Engineer: What is the target, and where does the binder sit?

Analyst: It is small ribosomal subunit protein eS24 from Thermoprotei. The site spans several strands, neighbouring loops and a short helical stretch. All structures and outcomes here are computed predictions, with no experimental check.

Engineer: The target sequence is MWEGRNLSELEVAKVKAIKSATLPNGAPLHIVKERDNKLVKRLEIEGVVVHIGKGTPARSDVIKTLSKLYNKSEELIVVKSILSEYGVGISKIKAHIYDSIERLKAFEPEYILKRHVR

The starting binder, an 80-residue minibinder with three helices, is SEEESAEELMRRFIRAMIEMFAEEEERYRRENGGKSDPEFHAFMTEKYSAAMVNMVIAEDNGDLEVMREVLEALERARRR

Backbone model:
């Protein structure tokens, strides 16, 4: 399996993620941006999933993984978008993590709330 | 030559990735008597994940220098 090649050439592009986790199906999730929005009291995050040979990540799997990664109840997490781009098994994730369900319900549009089975 | 835009650099990167995936899969199938399997996909993810993630980050940031570095590293790894 391993061809014994020097990986340092690919390591020029060391992953510049803030945090990383593994989805239930084994695909890595890398958090690449965090913005603490103190006005809304939510953490706004952007991530990238590499899922070569696998389908677009399921919303529920992303929420479960973020819940563990940020130590926050799943009910406080909304996934705003999962965009499979480039045709090579990579997806961009946008999500919000709230401090309270009241804030979440106040700031998220109804169609997002319906997707996140509360 | 002329400076490439971020869009041009990303297109080159994606094309190279698609071609390298096909080359790696063909090699894997020859050596393992057939079809792709989950172990092959895990191997590809481990090998190429950093390049893929960092290219997306660089594109989002408009950092053409980093995009070029990632692309060059990928192409060197391909050609040896």
């Amino acid at each position: 399996m391993w061809e014994g090649r020097n990986l340092s050439e690919l390591e020029v592009a060391k992953v510049k993620a803030i945090k990383s986790a593994t989805l239930p199906n084994g695909a890595p999730l890398h958090i690449v941006k965090e913005r603490d929005n103190k006005l809304v009291k939510r953490l706004e995050i952007e991530g990238v999933v590499v899922h070569i040979g696998k389908g677009t990540p399921a919303r529920s799997d992303v929420i479960k993984t973020l819940s563990k990664l940020y130590n926050k109840s799943e009910e406080l997490i909304v996934v705003k978008s999962i965009l499979s781009e480039y045709g090579v098994g990579i997806s961009k994730i946008k999500a919000h993590i709230y401090d309270s369900i009241e804030r979440l319900k106040a700031f998220e549009p109804e169609y997002i709330l319906k997707r996140h089975v509360r | 030559s002329e400076e490439e835009s971020a869009e041009e650099l990303m297109r080159r990167f994606i094309r190279a990735m698609i071609e390298m995936f096909a080359e790696e899969e063909e090699r894997y199938r020859r050596e393992n008597g057939g079809k792709s399997d989950p172990e092959f996909h895990a191997f590809m993810t481990e090998k190429y994940s950093a390049a893929m993630v960092n290219m997306v980050i660089a594109e989002d940031n408009g950092d053409l220098e980093v995009m070029r570095e990632v692309l060059e590293a990928l192409e060197r790894a391909r050609r040896r």

That is our first reference, meaning the best design so far, and each step makes one swap in the reference. We begin with R76Y in helix 3, where Arg76 has no steady target contact. Should the variant be considered a predicted downgrade?

Analyst: No, essentially a lateral move. Tyrosine finds no lasting partner either, which probably explains the indifference. Arg76 stays.

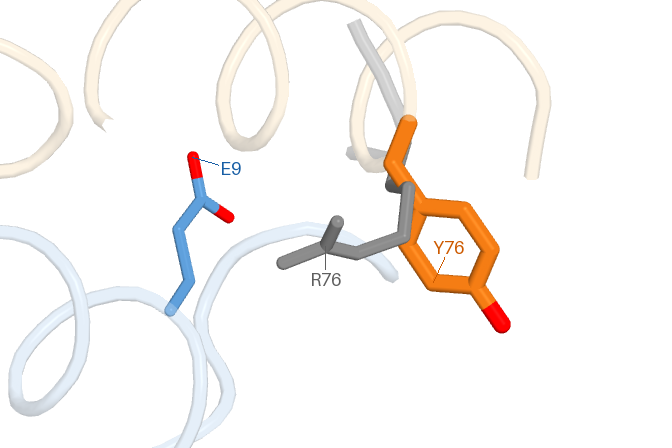
R76Y beside target Glu9, with the old side chain in gray, the new one in orange and target residues in blue. The close-ups each come from a single predicted structure, whose polar contacts are dashed; the text counts only contacts that most of the models share.

Engineer: Ala51 in helix 2 grazes target Ala13. Predict the direction in which A51S shifts affinity.

Analyst: Neither direction; predicted affinity is about unchanged. Serine brushes target Leu10 instead, so one small side chain with a marginal contact replaces another.

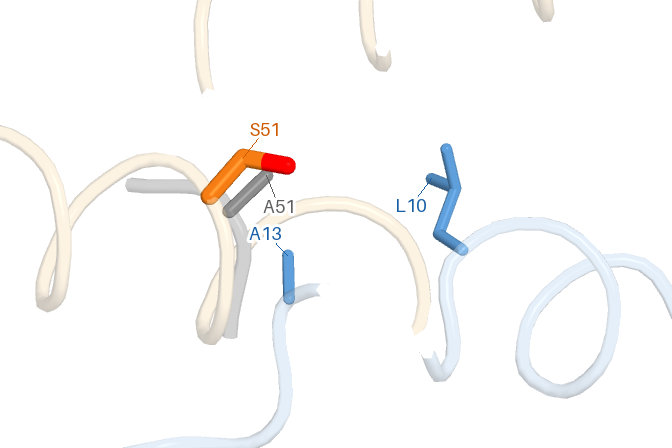
A51S with target Leu10 and Ala13.

Engineer: Thr45 in helix 2 rests against target Pro28 and Val50. Which way does predicted binding move with T45E?

Analyst: Sharply downward. Glutamate packs against target Ile52, hydrogen-bonds to its backbone and forms a salt bridge with target Lys54, but gives up threonine's contacts. A long, charged side chain seems a poor substitute for a compact one on that nonpolar patch, even with new polar bonds.

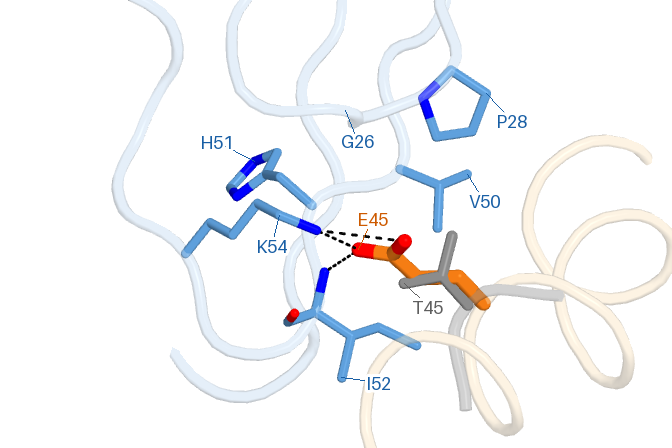
T45E with target Pro28, Val50, Ile52 and Lys54.

Engineer: Val56 in helix 2 leans on target Lys92. How would you characterise the impact of V56L on the modelled bound state?

Analyst: It is essentially unaltered. Leucine keeps that contact and also reaches target Val48 and Ile90. There appears to be room for it, but the extra packing earns nothing, and Val56 stays.

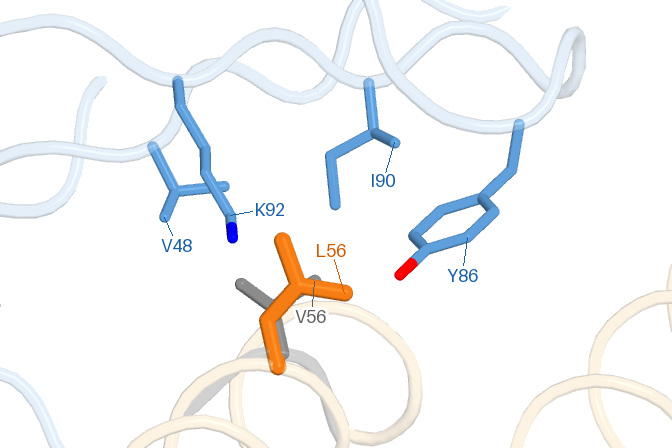
V56L with target Val48, Ile90 and Lys92.

Engineer: Phe21 in helix 1 packs against target Ile52. Is F21W a predicted downgrade from the reference?

Analyst: Yes, a downgrade. Tryptophan still meets Ile52, so the contacts offer little explanation. Its larger ring may be harder to accommodate.

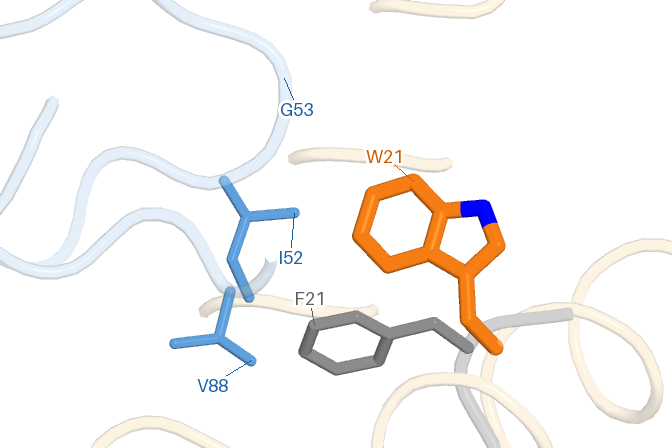
F21W with target Ile52, Gly53 and Val88.

Engineer: Ser49 in helix 2 lies against target Val50. Where do you expect S49P to send affinity?

Analyst: Downward; predicted affinity drops steeply, and the binder has no reliable placement. Proline lacks a backbone amide hydrogen and tends to kink helices, so it probably distorts the one supplying most of the interface.

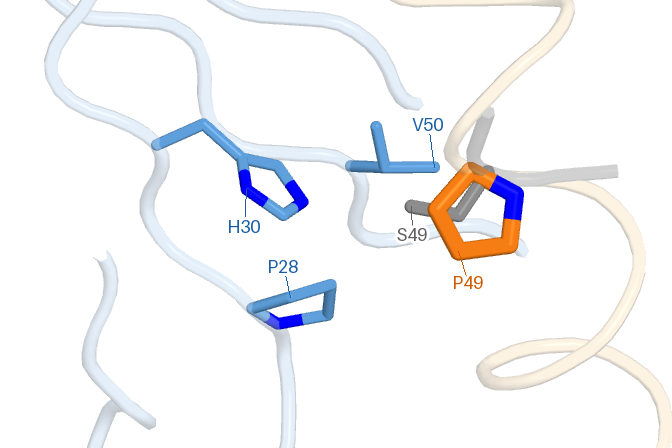
S49P with target Pro28, His30 and Val50.

Engineer: Ala16 in helix 1 makes no lasting contact with the target. Which direction does computed binding move with A16L?

Analyst: Upward, and this variant becomes the reference. Leucine has no steady target contact either, though binder Met17 now packs against target Val88, and binder Lys47 against target Leu7. Any benefit is presumably indirect, perhaps through firmer packing within the binder, but the contacts do not settle it.

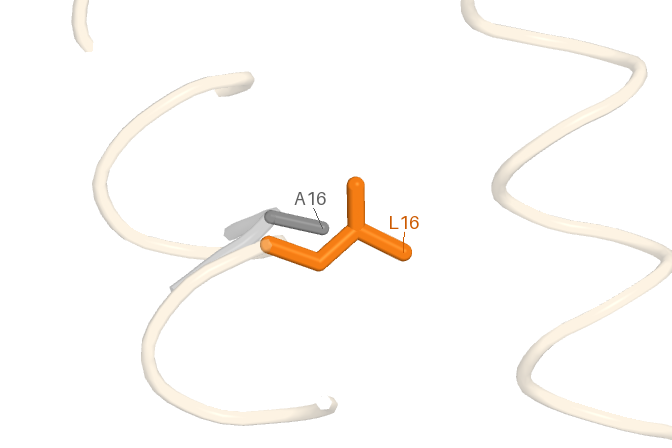
A16L, with no target residue near enough to be drawn.

Engineer: Ile14 in helix 1 touches target Tyr86 and Val88. What does I14V do to the predicted bound state?

Analyst: It leaves it about as stable. The shorter valine holds Tyr86 but loses Val88, as does binder Ile18. A little trimming seems tolerable here, perhaps because other binder residues still cover Val88. Ile14 stays.

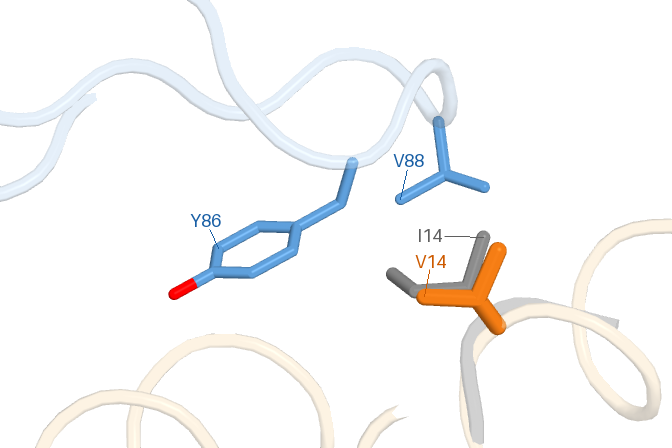
I14V with target Tyr86 and Val88.

Engineer: In this reference, Ser49 only skims target Val15, Pro28 and Val50. Should S49V count as a predicted downgrade?

Analyst: No, it is a sideways move. Valine packs against Val50 while binder Thr45 loses its hold there, so the changes may cancel. That valine is tolerated supports a backbone explanation for proline's result.

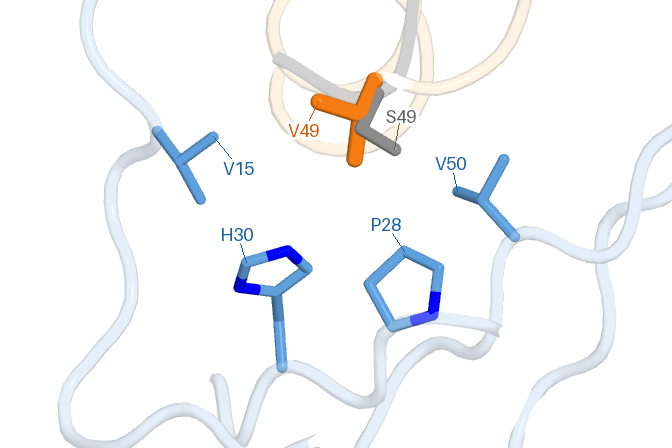
S49V with target Val15, Pro28, His30 and Val50.

Engineer: Asn32 in helix 1 just reaches target Trp2. Predict how N32H shifts affinity.

Analyst: In neither direction; affinity likely holds steady. Histidine sets its ring against Trp2, but this contact lies outside the main site and appears to add little.

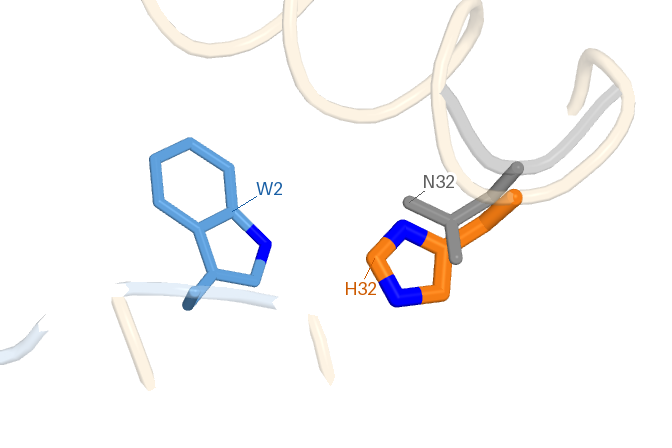
N32H with target Trp2.

Engineer: Back to Thr45, still on target Pro28 and Val50. Where does predicted binding go with T45A?

Analyst: Downward. Alanine only grazes target Val50 and Ile52, and Pro28 is lost. Together with the glutamate result, this suggests that threonine's compact, branched shape fills a spot that alanine underfills and a long, charged chain does not suit.

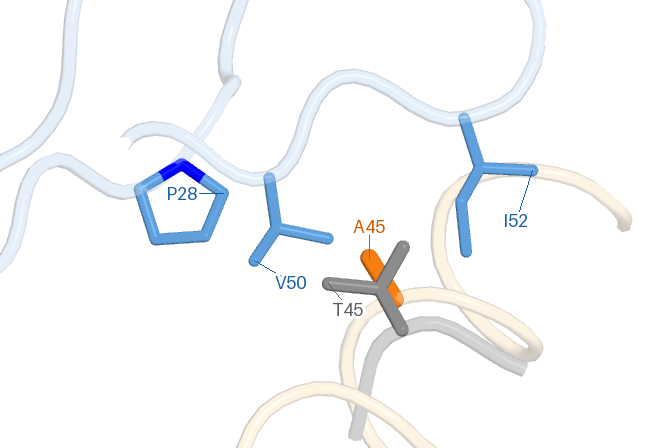
T45A with target Pro28, Val50 and Ile52.

Engineer: Arg80, at the binder's tail, rests on target Glu9. How does R80M affect the modelled bound state?

Analyst: It is practically unaltered. Methionine lies against target Asn6 instead, and a probably mobile chain end may contribute little either way. Binder Met17 also loses target Val88 at no evident cost, so that contact is a doubtful explanation for the A16L gain.

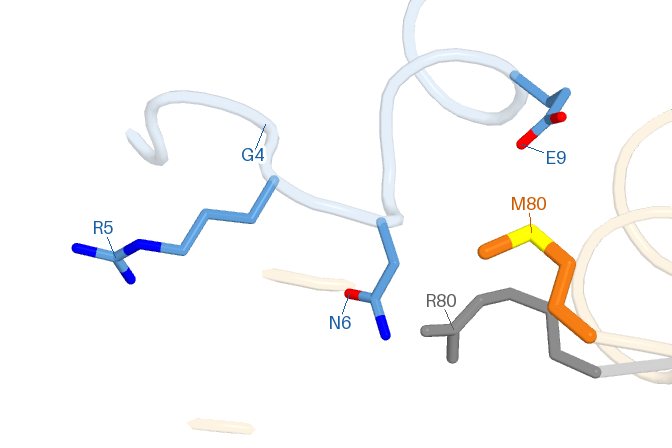
R80M with target Arg5, Asn6 and Glu9.

Engineer: Leu74 in helix 3 packs against target Leu10. Would L74Y be a predicted downgrade?

Analyst: Yes, a large one. Tyrosine makes no steady target contact, and the binder shifts position. Binder His41 loses target Gly53 and binder Met44 loses target Ile52, while a new salt bridge from binder Glu59 to target Lys92 does not make up for the change. The bulky, polar-tipped ring probably cannot fit leucine's space, disturbing distant contacts too.

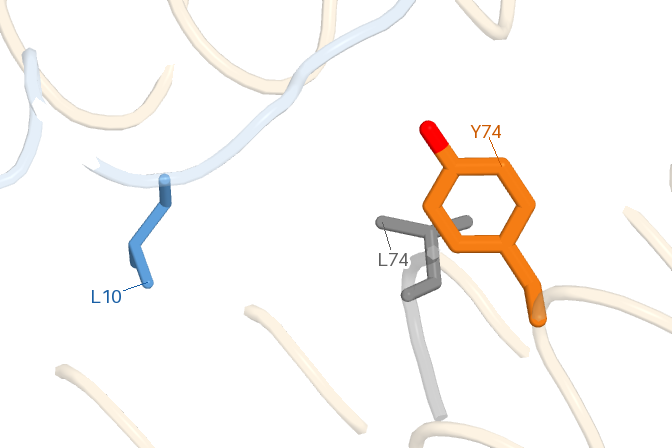
L74Y with target Leu10.

Engineer: Ile57 in helix 2 sits on target Val32. Which way do you predict I57Q shifts affinity?

Analyst: Neither way; predicted affinity stays level. Glutamine keeps the Val32 contact, plausibly using its methylene groups while the amide faces solvent. Ile57 stays.

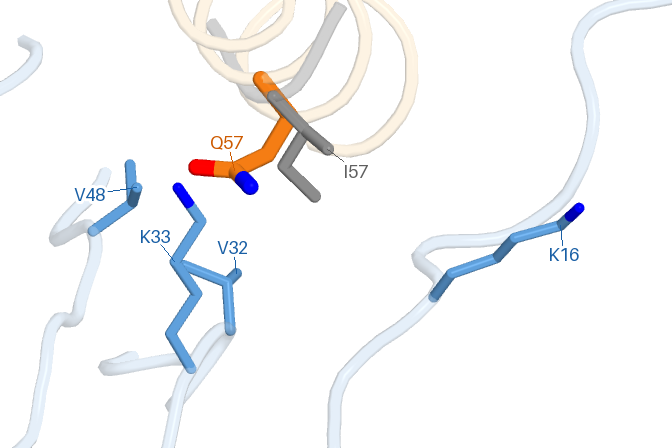
I57Q with target Lys16, Val32, Lys33 and Val48.

Engineer: Phe21 now touches both target Ile52 and Val88. Which direction does computed binding take with F21L?

Analyst: None; it stays flat. Leucine retains Ile52 and lets go of Val88. Given the tryptophan result, this position seems to accept a medium-sized hydrophobic side chain, aromatic or not, more readily than a very large one.

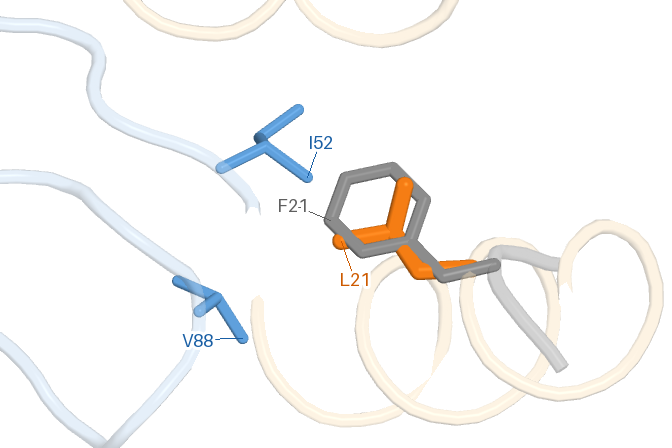
F21L with target Ile52 and Val88.

Engineer: Ala73 in helix 3 contacts target Val12. How would you characterise the effect of A73M on the predicted bound state?

Analyst: The bound state is stabilised in the prediction, so the reference now carries A16L+A73M. Methionine packs against target Glu9 and Leu10. Its long, flexible, nonpolar chain likely covers surface that alanine cannot reach. The gain comes even though binder Tyr28 loses target Trp2 and binder Lys47 loses target Leu7.

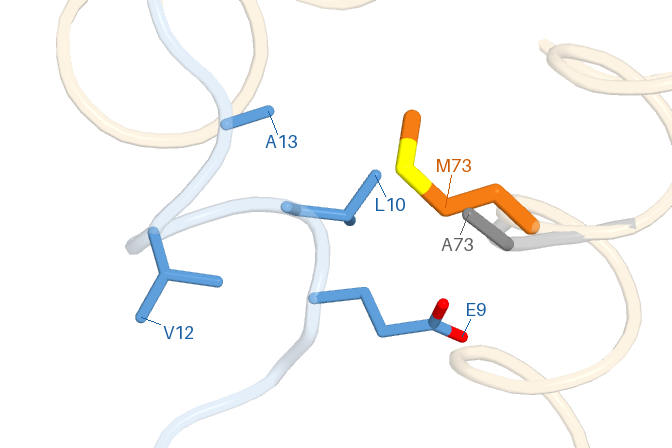
A73M with target Glu9, Leu10, Val12 and Ala13.

Engineer: Ser49 still sits lightly by target Val15, Pro28 and Val50. Is S49T a predicted downgrade from this reference?

Analyst: No, another lateral move. Threonine packs against target His30 and Val50, but binder Thr45 loses Val50 and binder Ala50 loses target Lys14. As with valine, a branched side chain seems mainly to redistribute contacts. Ser49 stays.

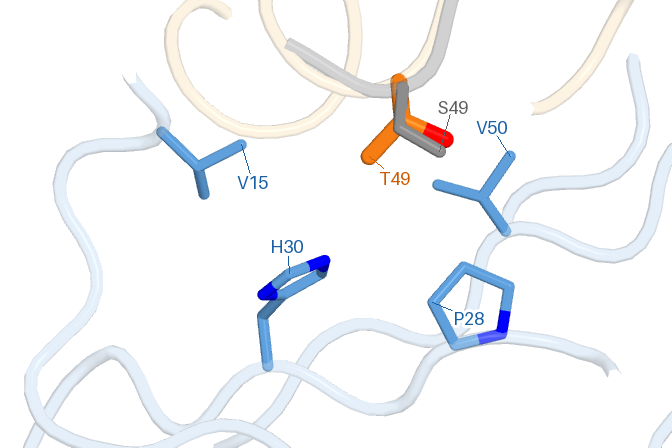
S49T with target Val15, Pro28, His30 and Val50.

Engineer: Glu65 in helix 3 has no stable partner on the target. Predict what E65A does to affinity.

Analyst: Affinity is likely unchanged. Alanine has no partner either, and both residues suit a helix, so there is probably little to gain or lose.

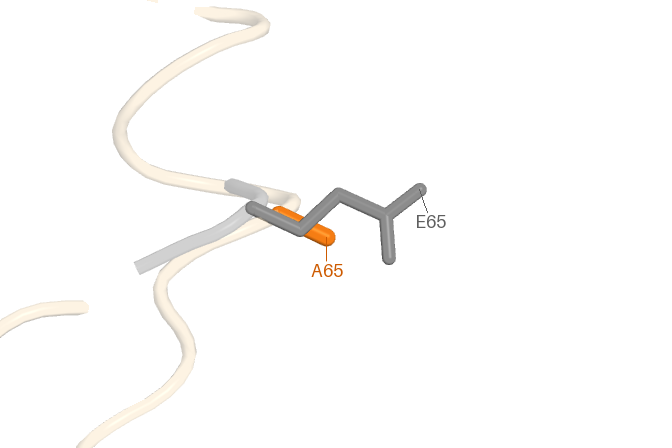
E65A, with no target residue close enough to show.

Engineer: Lys47 in helix 2 now lies against target Leu10. Which direction does predicted binding move with K47W?

Analyst: Far downward. The model cannot place the binder with confidence, so there are no new contacts to trust. Lysine's slender chain can bend along Leu10 and leave its charge in solvent, whereas a broad, rigid indole may crowd the site.

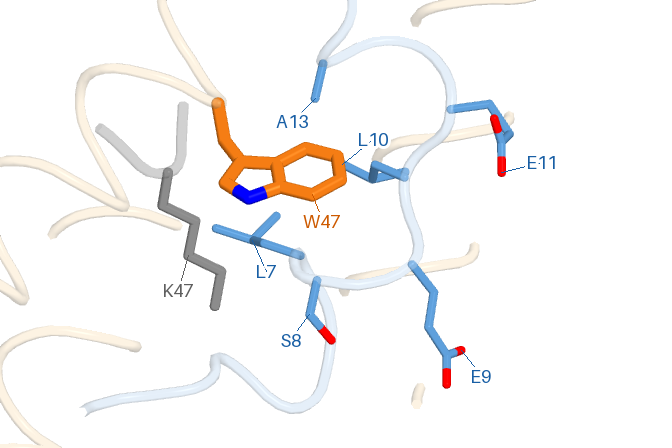
K47W with target Leu7, Glu9, Leu10 and Ala13.

Engineer: Which design is the best overall?

Analyst: The one carrying A16L+A73M, which is predicted to bind better than the start and has a confidently modelled interface. Its sequence is SEEESAEELMRRFIRLMIEMFAEEEERYRRENGGKSDPEFHAFMTEKYSAAMVNMVIAEDNGDLEVMREVLEMLERARRR

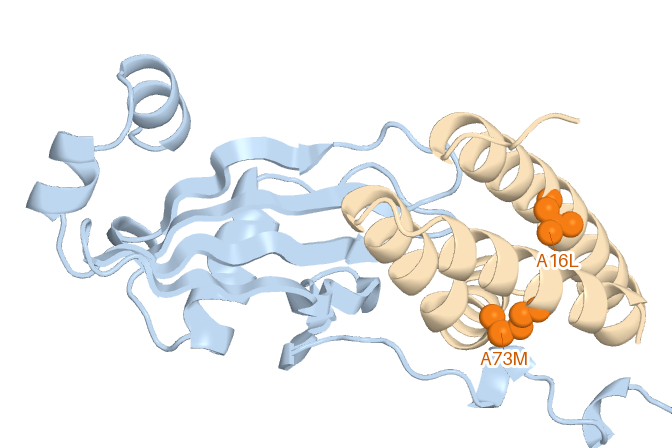
The final complex, with the target in pale blue, the binder in pale orange and the changed side chains, Leu16 and Met73, as orange spheres.

Engineer: What does this target want from a binder?

Analyst: The predictions favor an unbroken helix laid across a largely nonpolar face. In helix 2, Thr45 covers target Pro28 and Val50, Met52 meets target Val50, Ile52, Val88 and Ile90, and Val53 meets target Val15, His30 and Val48. From helix 1, Met10, Ile14, Met17 and Ile18 cover target Tyr86 and Val88, while binder Phe21, His41 and Met44 gather on target Ile52.

Polar contacts complete the modelled interface. Binder Asn54 hydrogen-bonds to the backbone of target Lys14 and Lys16, and binder Glu59 to target Tyr86. Salt bridges join binder Asp60 to target Lys92 and binder Arg76 to target Glu9. Several of these nonpolar and polar positions are never swapped, so their importance is inferred from structure alone.

Target Leu10 looks especially sensitive, ringed by binder Lys47, Tyr48, Met73, Leu74 and Ala77. There the predictions favor slim or aliphatic side chains: lysine at 47, methionine at 73 and leucine at 74. Elsewhere in the binder they favor threonine at 45, phenylalanine or leucine at 21, a small residue such as serine, threonine or valine at 49, and leucine at 16, away from the target. They disfavor proline at 49, glutamate or alanine at 45, tryptophan at 21 or 47, and tyrosine at 74.